# Designing a nanobody against a PqqD family protein

The target is a PqqD family protein from Nocardiopsaceae, possibly a single domain of it.

Target sequence: MRTGTPAADTHFVVTDEGAMLLNLATGKFFGLNPTAAAIWTGLAEGTEPAAIAAGLAPSFNVSEERLFADVRRLVETLRGHGLLTDAGDRT

Starting nanobody, numbered sequentially along the chain: QVQLVESGGGLVQAGGSLRLSCAASGRSISEFPVGWFRQAPGKERDIVAAITKRGVVLYYADSVKGRFTISRDNAKNTVYLQMNSLKPEDTAVYYCNAQLIWINSGTEYDSWGQGTQVTVSS

Here is the predicted structure of the unmutated complex.
């Protein structure tokens, strides 16, 4: 599982209806549904993917395994849009 | 799907004010976050300000903080950029943009207006 922290050029607002993200480097806006927004919040706080899945699974009535898969997919998608740093980009 | 038309640009002296409007049609502007971008001659298009679907300001560029205010009036299907204390450096074509990429579905919307020229003379 590769993770990262929010890229320096990422601005966001989280609400109970989801999240809006802006990548300043590309000028692109992204919408996250409530589950994705909760995962994003955990990633932004530095929480490990497995801990995110364990903490959120009861809240969304899904298995921990299913949510962990969602976390992994979301991390890859966010990296692909430049919204997370790569693991190891820190100096 | 959404059509955007900017208006309110023009020639103004330094220290003056302009209000840009971005009028939407075809769809409700409330479905989208909106950004104001500008492109000066010889430069790349840069984001100036951004506002969420619900009216929360997401971003102002450092060069415009305290002088520009982005706002939206969803009942009028319009987004505004109030530009005060204008400087010659603000001279650019200003574009509004309604775009959104839904991460989970990959659904993507991206619409730009034609642009409106703002020229600030010293």
């Amino acid at each position: 599982m590769r993770t990262g922290t929010p890229a320096a050029d990422t601005h966001f607002v989280v609400t109970d209806e989801g999240a809006m993200l802006l990548n300043l480097a590309t000028g692109k806006f992204f919408g996250l549904n409530p589950t994705a927004a909760a995962i994003w919040t955990g990633l932004a706080e530095g929480t490990e993917p497995a801990a995110i899945a364990a903490g959120l699974a009861p809240s969304f009535n899904v298995s921990e395994e299913r949510l962990f898969a969602d976390v992994r997919r979301l991390v890859e998608t966010l990296r692909g849009h430049g919204l997370l740093t790569d693991a190891g980009d820190r100096t | 799907q959404v059509q955007l038309v900017e208006s309110g640009g023009g020639l103004v002296q330094a220290g003056g004010s302009l209000r840009l409007s971005c009028a939407a049609s075809g769809r409700s502007i409330s479905e989208f976050p909106v950004g104001w971008f500008r492109q000066a001659p010889g430069k790349e298009r840069d984001i100036v300000a951004a506002i969420t679907k619900r009216g929360v300001v997401l971003y102002y560029a450092d060069s415009v903080k305290g002088r520009f205010t982005i706002s939206r009036d969803n009942a009028k299907n319009t987004v505004y950029l109030q530009m005060n204390s204008l400087k010659p450096e603000d001279t650019a074509v200003y574009y509004c943009n309604a775009q959104l990429i839904w991460i989970n579905s990959g659904t993507e919307y991206d619409s730009w207006g034609q642009g409106t020229q703002v020229t600030v003379s010293s």

All structures here are computed, and every verdict on binding is a prediction from a modeled interface, not a measurement.

## R54→P and I101→V

What do proline in CDR2 and valine in CDR3 do? The mutant comes out behind the starting design in the prediction. P54 rests against the target's T15 but cannot keep arginine's salt bridge to E17. V101, like isoleucine, packs on the target's F30 and pairs backbones with F29 and G31.

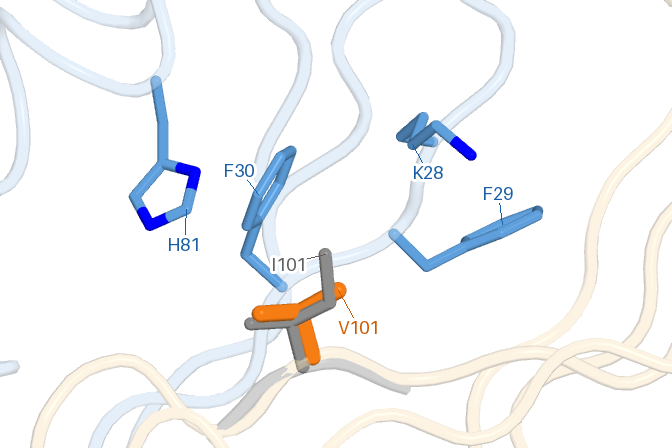
I101→V beside target K28, F29, F30 and H81, with the old side chain gray, the new one orange and target residues blue. Only one of the repeated predictions is pictured each time, with dashes for its possible hydrogen bonds; the description keeps to bonds found in a majority of the models.

## G35→Y, N97→H and I103→N

Can the binder take two new rings and an asparagine? The prediction puts it far behind, with no reliable pose. G35 and N97 only graze the target's F29, whereas I103 nestles against its F30, L32, T77 and H81. Polar asparagine probably suits that largely hydrophobic patch poorly.

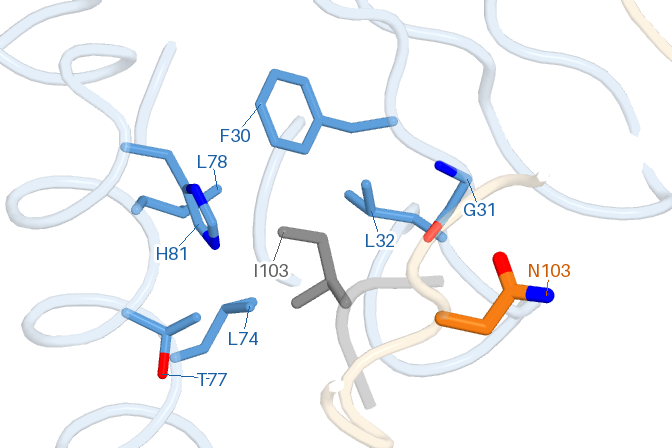
I103→N, overlaid on the earlier pose, near target F30, L32, T77 and H81.

## Q99→S, I101→L and D110→W

How does this CDR3 trio fare? It comes out far behind. Q99 hydrogen-bonds to the backbone of target G27 and F29 and packs on K28 and F29; the shorter serine keeps only a backbone bond to F29. L101 retains its contacts and adds the target's H81, while W110 finds no steady partner.

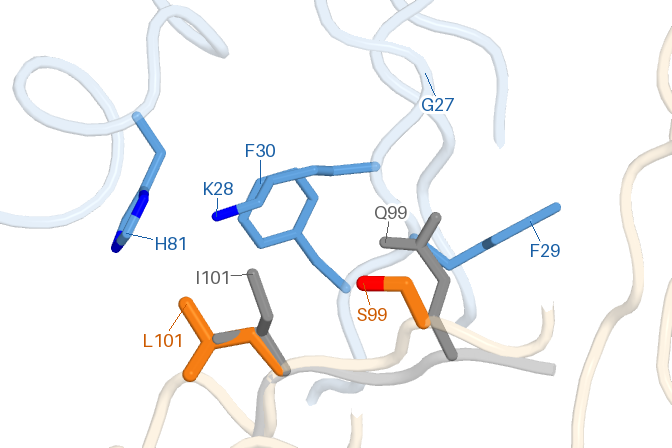
I101→L and Q99→S near target G27, K28, F29, F30 and H81.

## V34→I and L100→T

What about a larger residue in CDR1 and a smaller one in CDR3? The mutant falls behind in the prediction. Position 34 skims the target's F29 either way. T100 trades leucine's packing on target M20 and F30 for F29, suggesting that threonine offers too little hydrophobic surface.

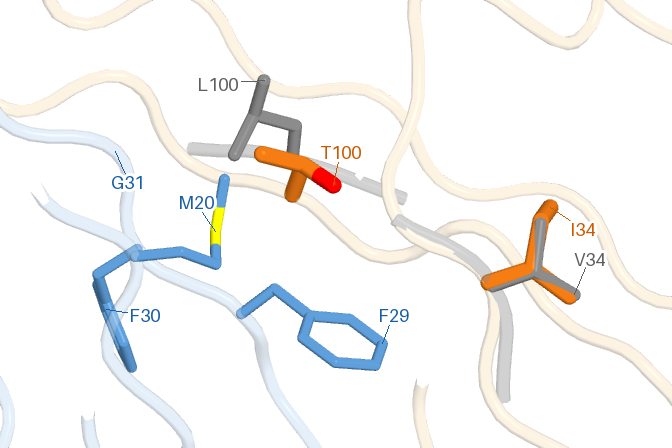
L100→T and V34→I near target M20, F29, F30 and G31.

## K53→R and N104→L

Do arginine in CDR2 and leucine in CDR3 shift the balance? The mutant comes out about level and is not kept. R53 gains a salt bridge to the target's E17 and firmer contact with M20, but L104 gives up a hydrogen bond to the target's N33. Gain and loss may cancel.

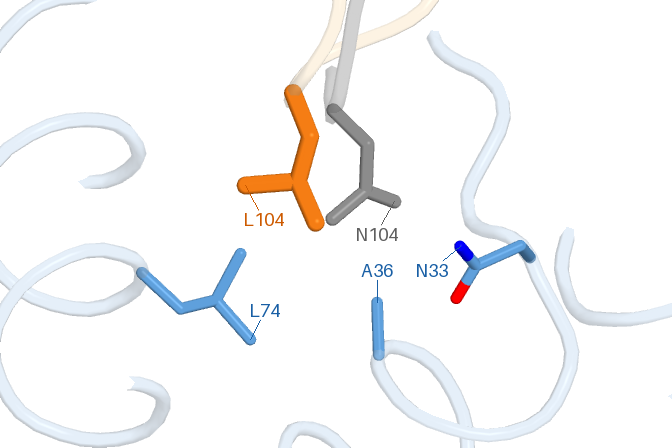
N104→L beside target N33, A36 and L74.

## L58→H and L100→F

What happens when two leucines become rings? The result is far behind in the prediction. H58 keeps the target's V13 but exchanges F12 and F29 for H11 and L22. F100 leaves the target's F30 for F29 and G31, and binder T52 and V56 lose their packing, so the rings may disturb the surrounding fit.

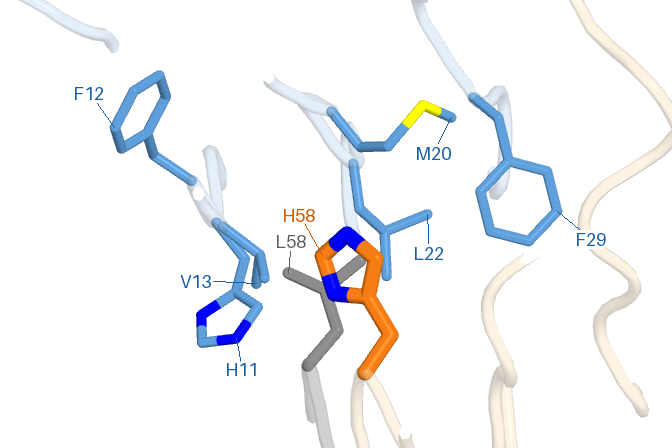
L58→H among target H11, F12, V13, L22 and F29.

## L58→A, N104→S and D110→V

And with three smaller side chains? This mutant lands far behind, without a dependable pose. Alanine probably cannot replace L58's packing on target F12, V13 and F29. The changes also remove the amide that bonds to the target's N33 and a negative charge near its K28.

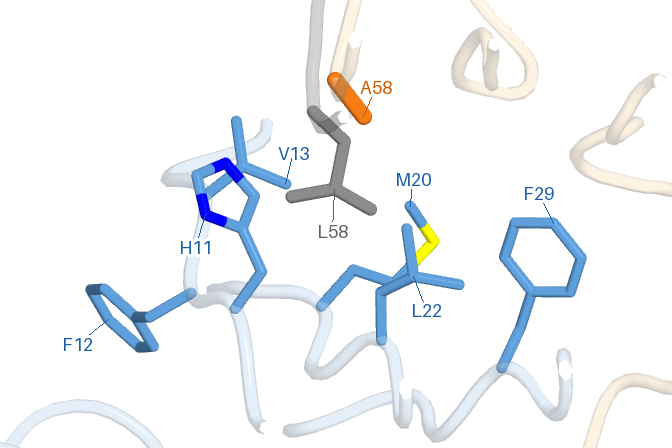
L58→A near target F12, V13 and F29.

## E31→N and T107→S

What follows from polar swaps in CDR1 and CDR3? The mutant comes out ahead in the prediction and becomes the current lead, carrying both changes forward. Neither position touches the target steadily, before or after, so the contacts do not explain the gain.

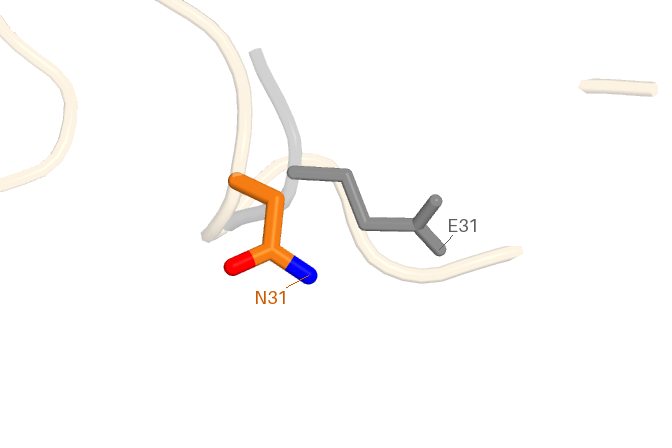
E31→N, with no target residue close enough to be drawn.

## N97→I and L100→W

Does more hydrophobic bulk in CDR3 help? The prediction leaves it far behind the current lead. I97, like asparagine, only brushes the target's F29. L100 now packs on target M20, F29, F30 and G31; tryptophan loses F30, and binder Q99 loses its bond to the target's G27. The large ring may crowd the loop.

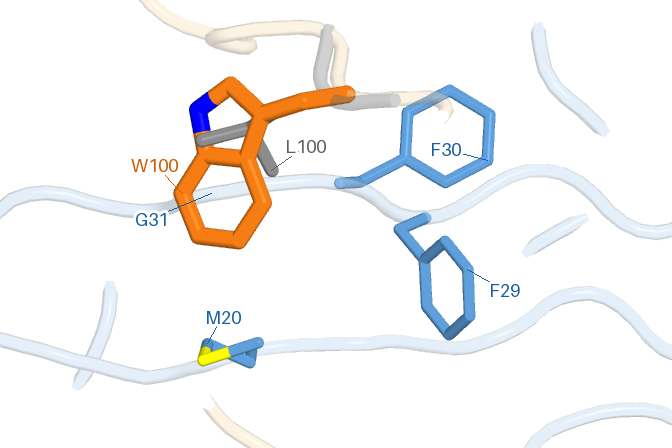
L100→W near target M20, F29, F30 and G31.

## V56→F and I101→R

How do phenylalanine in CDR2 and arginine in CDR3 fare? They come out far behind, and the pose is uncertain. In the current lead, V56 packs on the target's V13, and I101 on K28 and F30. Arginine could be repelled by that lysine, though the ring at 56 may also contribute.

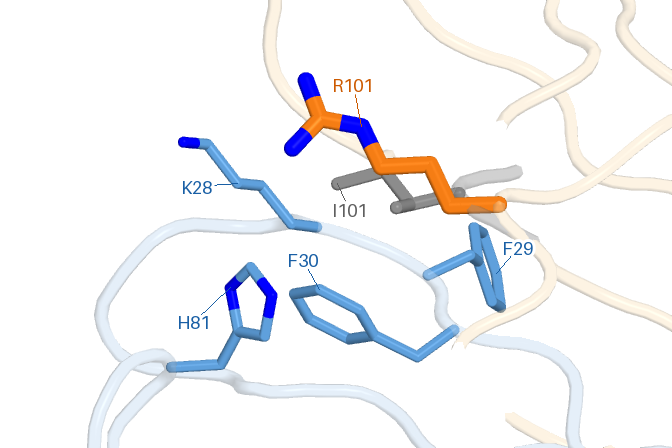
I101→R near target K28, F29, F30 and H81.

## Y59→N and D110→N

What if both positions become asparagine? The mutant ends up far behind in the prediction. Y59's ring spans target H11, L22 and L24, while N59 reaches only L24. N110 loses aspartate's charge and its slight touch on the target's K28.

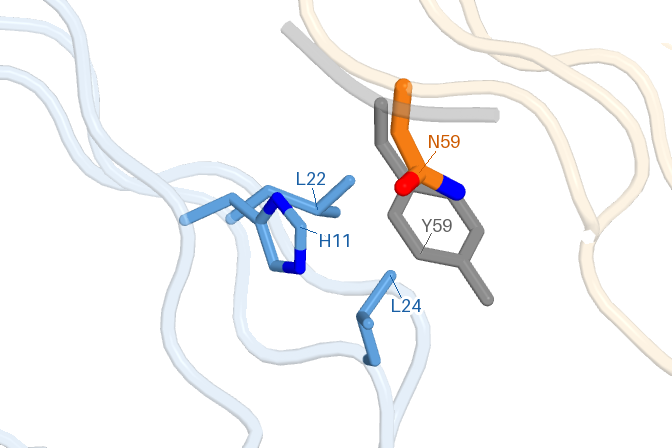
Y59→N beside target H11, L22 and L24.

## T52→Y and L100→W

Is there room for two large aromatics? The prediction places this pair far behind. Y52 keeps the target's M20 but loses V13, and W100 swaps leucine's broad packing for a glancing contact with the target's F29. Again, bulk seems to fit poorly.

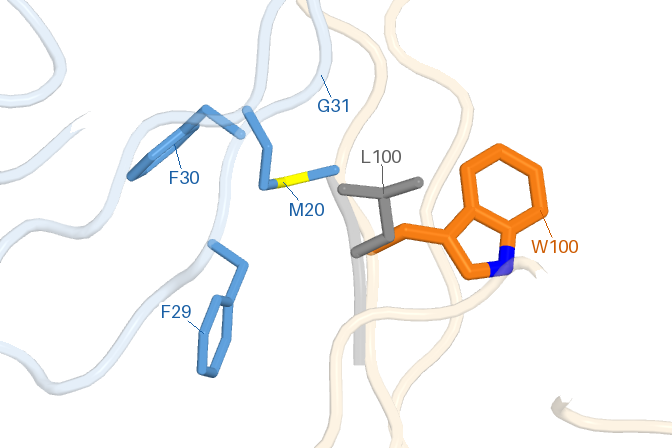
L100→W alongside target M20, F29, F30 and G31.

## R54→N and L100→I

What do asparagine in CDR2 and isoleucine in CDR3 bring? This mutant comes out ahead, and both changes enter the current lead. N54 merely grazes the target's T15, giving up a salt bridge that arginine by now makes with D16. I100 packs on just target F30 and G31. Isoleucine's branching may suit the strand-like backbone, provided the side chain stays hydrophobic, but the contacts alone do not explain the gain.

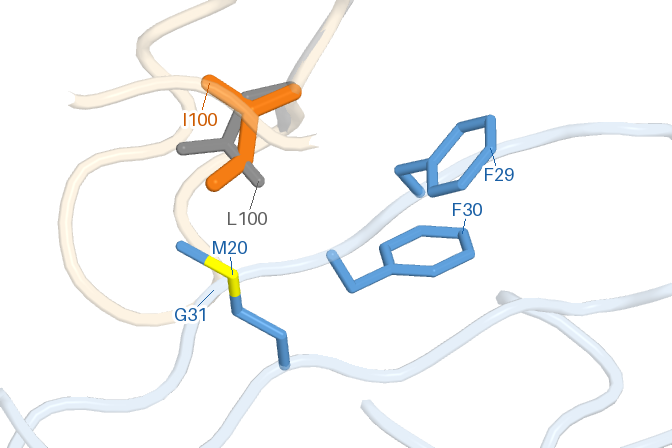
L100→I beside target M20, F29, F30 and G31.

## P33→Y and N97→R

How does the binder handle larger residues in CDR1 and CDR3? It comes out behind in the prediction. Y33 keeps proline's contact with the target's M20 but loses F29. R97 bonds to the backbone of target G27 while binder Q99 loses that bond, so it may simply displace an existing partner.

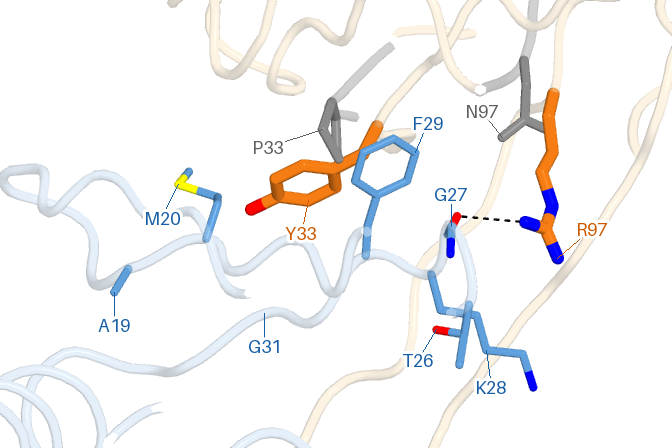
P33→Y and N97→R near target M20, G27, K28 and F29.

## L58→V and N104→G

What comes of trimming these two side chains? The mutant finishes far behind, with no trustworthy pose. Valine may be too short to match L58's reach to target F12, V13 and F29, and glycine has no side chain to bond with the target's N33.

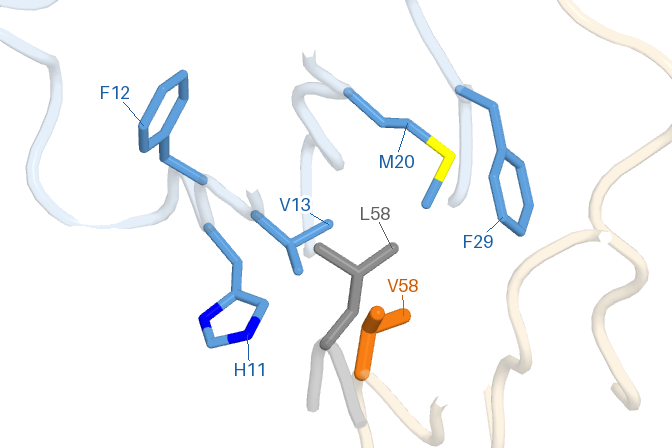
L58→V near target F12, V13 and F29.

## N31→V and N97→F

Can hydrophobic residues replace two asparagines? The prediction has this mutant behind. V31 loses a faint contact with the target's M20. F97 packs on the target's F29, but binder Q99 again loses its bond to G27, a cost that may outweigh the new packing.

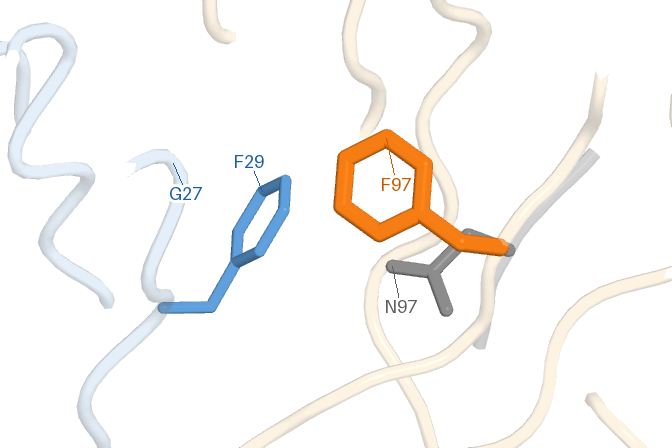
N97→F beside target G27 and F29.

## P33→S and I103→V

What about serine in CDR1 and valine in CDR3? Together they come out far behind. S33 keeps the target's F29 but loses M20. V103 holds on to target F30, L32, T77 and the G31 backbone, yet no longer reaches H81. Both changes thin the packing, which probably matters.

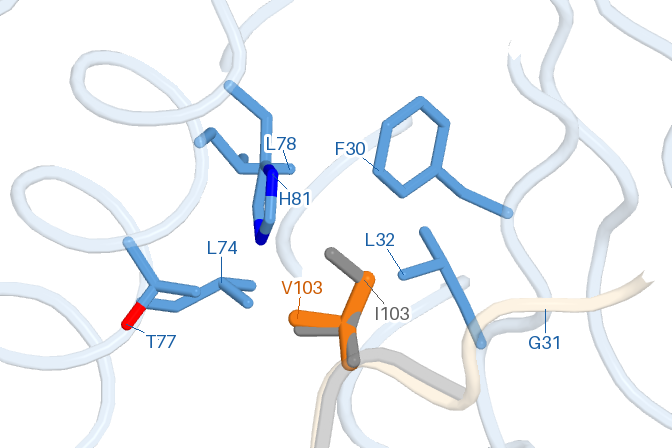
I103→V near target F30, L32, T77 and H81.

## T52→N, V56→R and Y109→F

How do two changes in CDR2 and one in CDR3 combine? The mutant moves ahead in the prediction, and all three are kept. N52 exchanges packing on target V13 and M20 for a light touch on T15. R56 leaves the target's V13 and hydrogen-bonds to the V14 backbone, while position 109 still has no steady contact. Binder L58 gains a backbone bond to the target's H11, and D110 a salt bridge to K28. These polar links may explain the gain, though no single change can be credited.

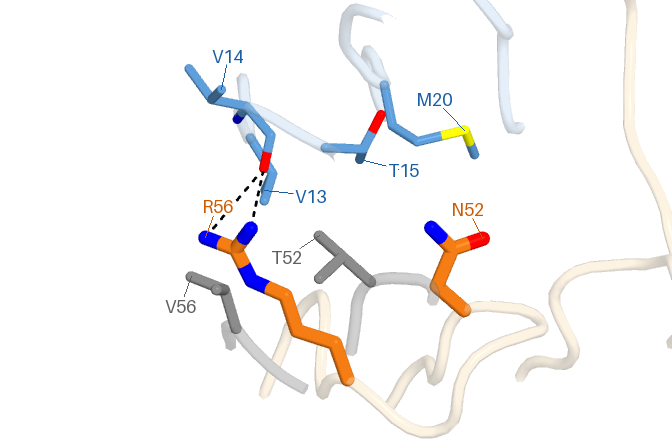
T52→N and V56→R near target V13, V14, T15 and M20.

## The resulting design

The best design carries E31→N, T52→N, R54→N, V56→R, L100→I, T107→S and Y109→F. It comes out far ahead of the start in the prediction, with a confidently modeled interface.

Final sequence: QVQLVESGGGLVQAGGSLRLSCAASGRSISNFPVGWFRQAPGKERDIVAAINKNGRVLYYADSVKGRFTISRDNAKNTVYLQMNSLKPEDTAVYYCNAQIIWINSGSEFDSWGQGTQVTVSS

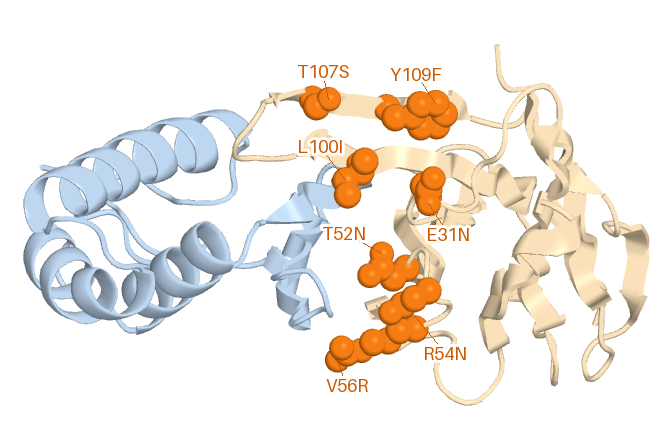
The whole final complex, with the target pale blue, the binder pale orange and side chains that differ from the start as orange spheres.

## What this target wants

The predictions favor a CDR3 that pairs its backbone with the target's strand at F29 and G31. Glutamine at binder position 99 reaches the G27 and F29 backbone. Isoleucines at 100, 101 and 103 cover target M20, F30, L32 and neighboring helix residues. Binder P33, L58 and Y59 add packing across target H11, V13, M20, L22, L24 and F29.

Around this core, the favored design uses polar partners: binder K53 with target E17, N54 with D16, R56 with the V14 backbone, N104 with N33, and D110 with K28.

The predictions disfavor aromatics at binder positions 52, 56 and 100, shorter side chains at 58, 59, 99 and 103, and replacement of P33, N97 or D110. Because every mutant combines changes, these preferences are inferences, strongest where several mutants agree.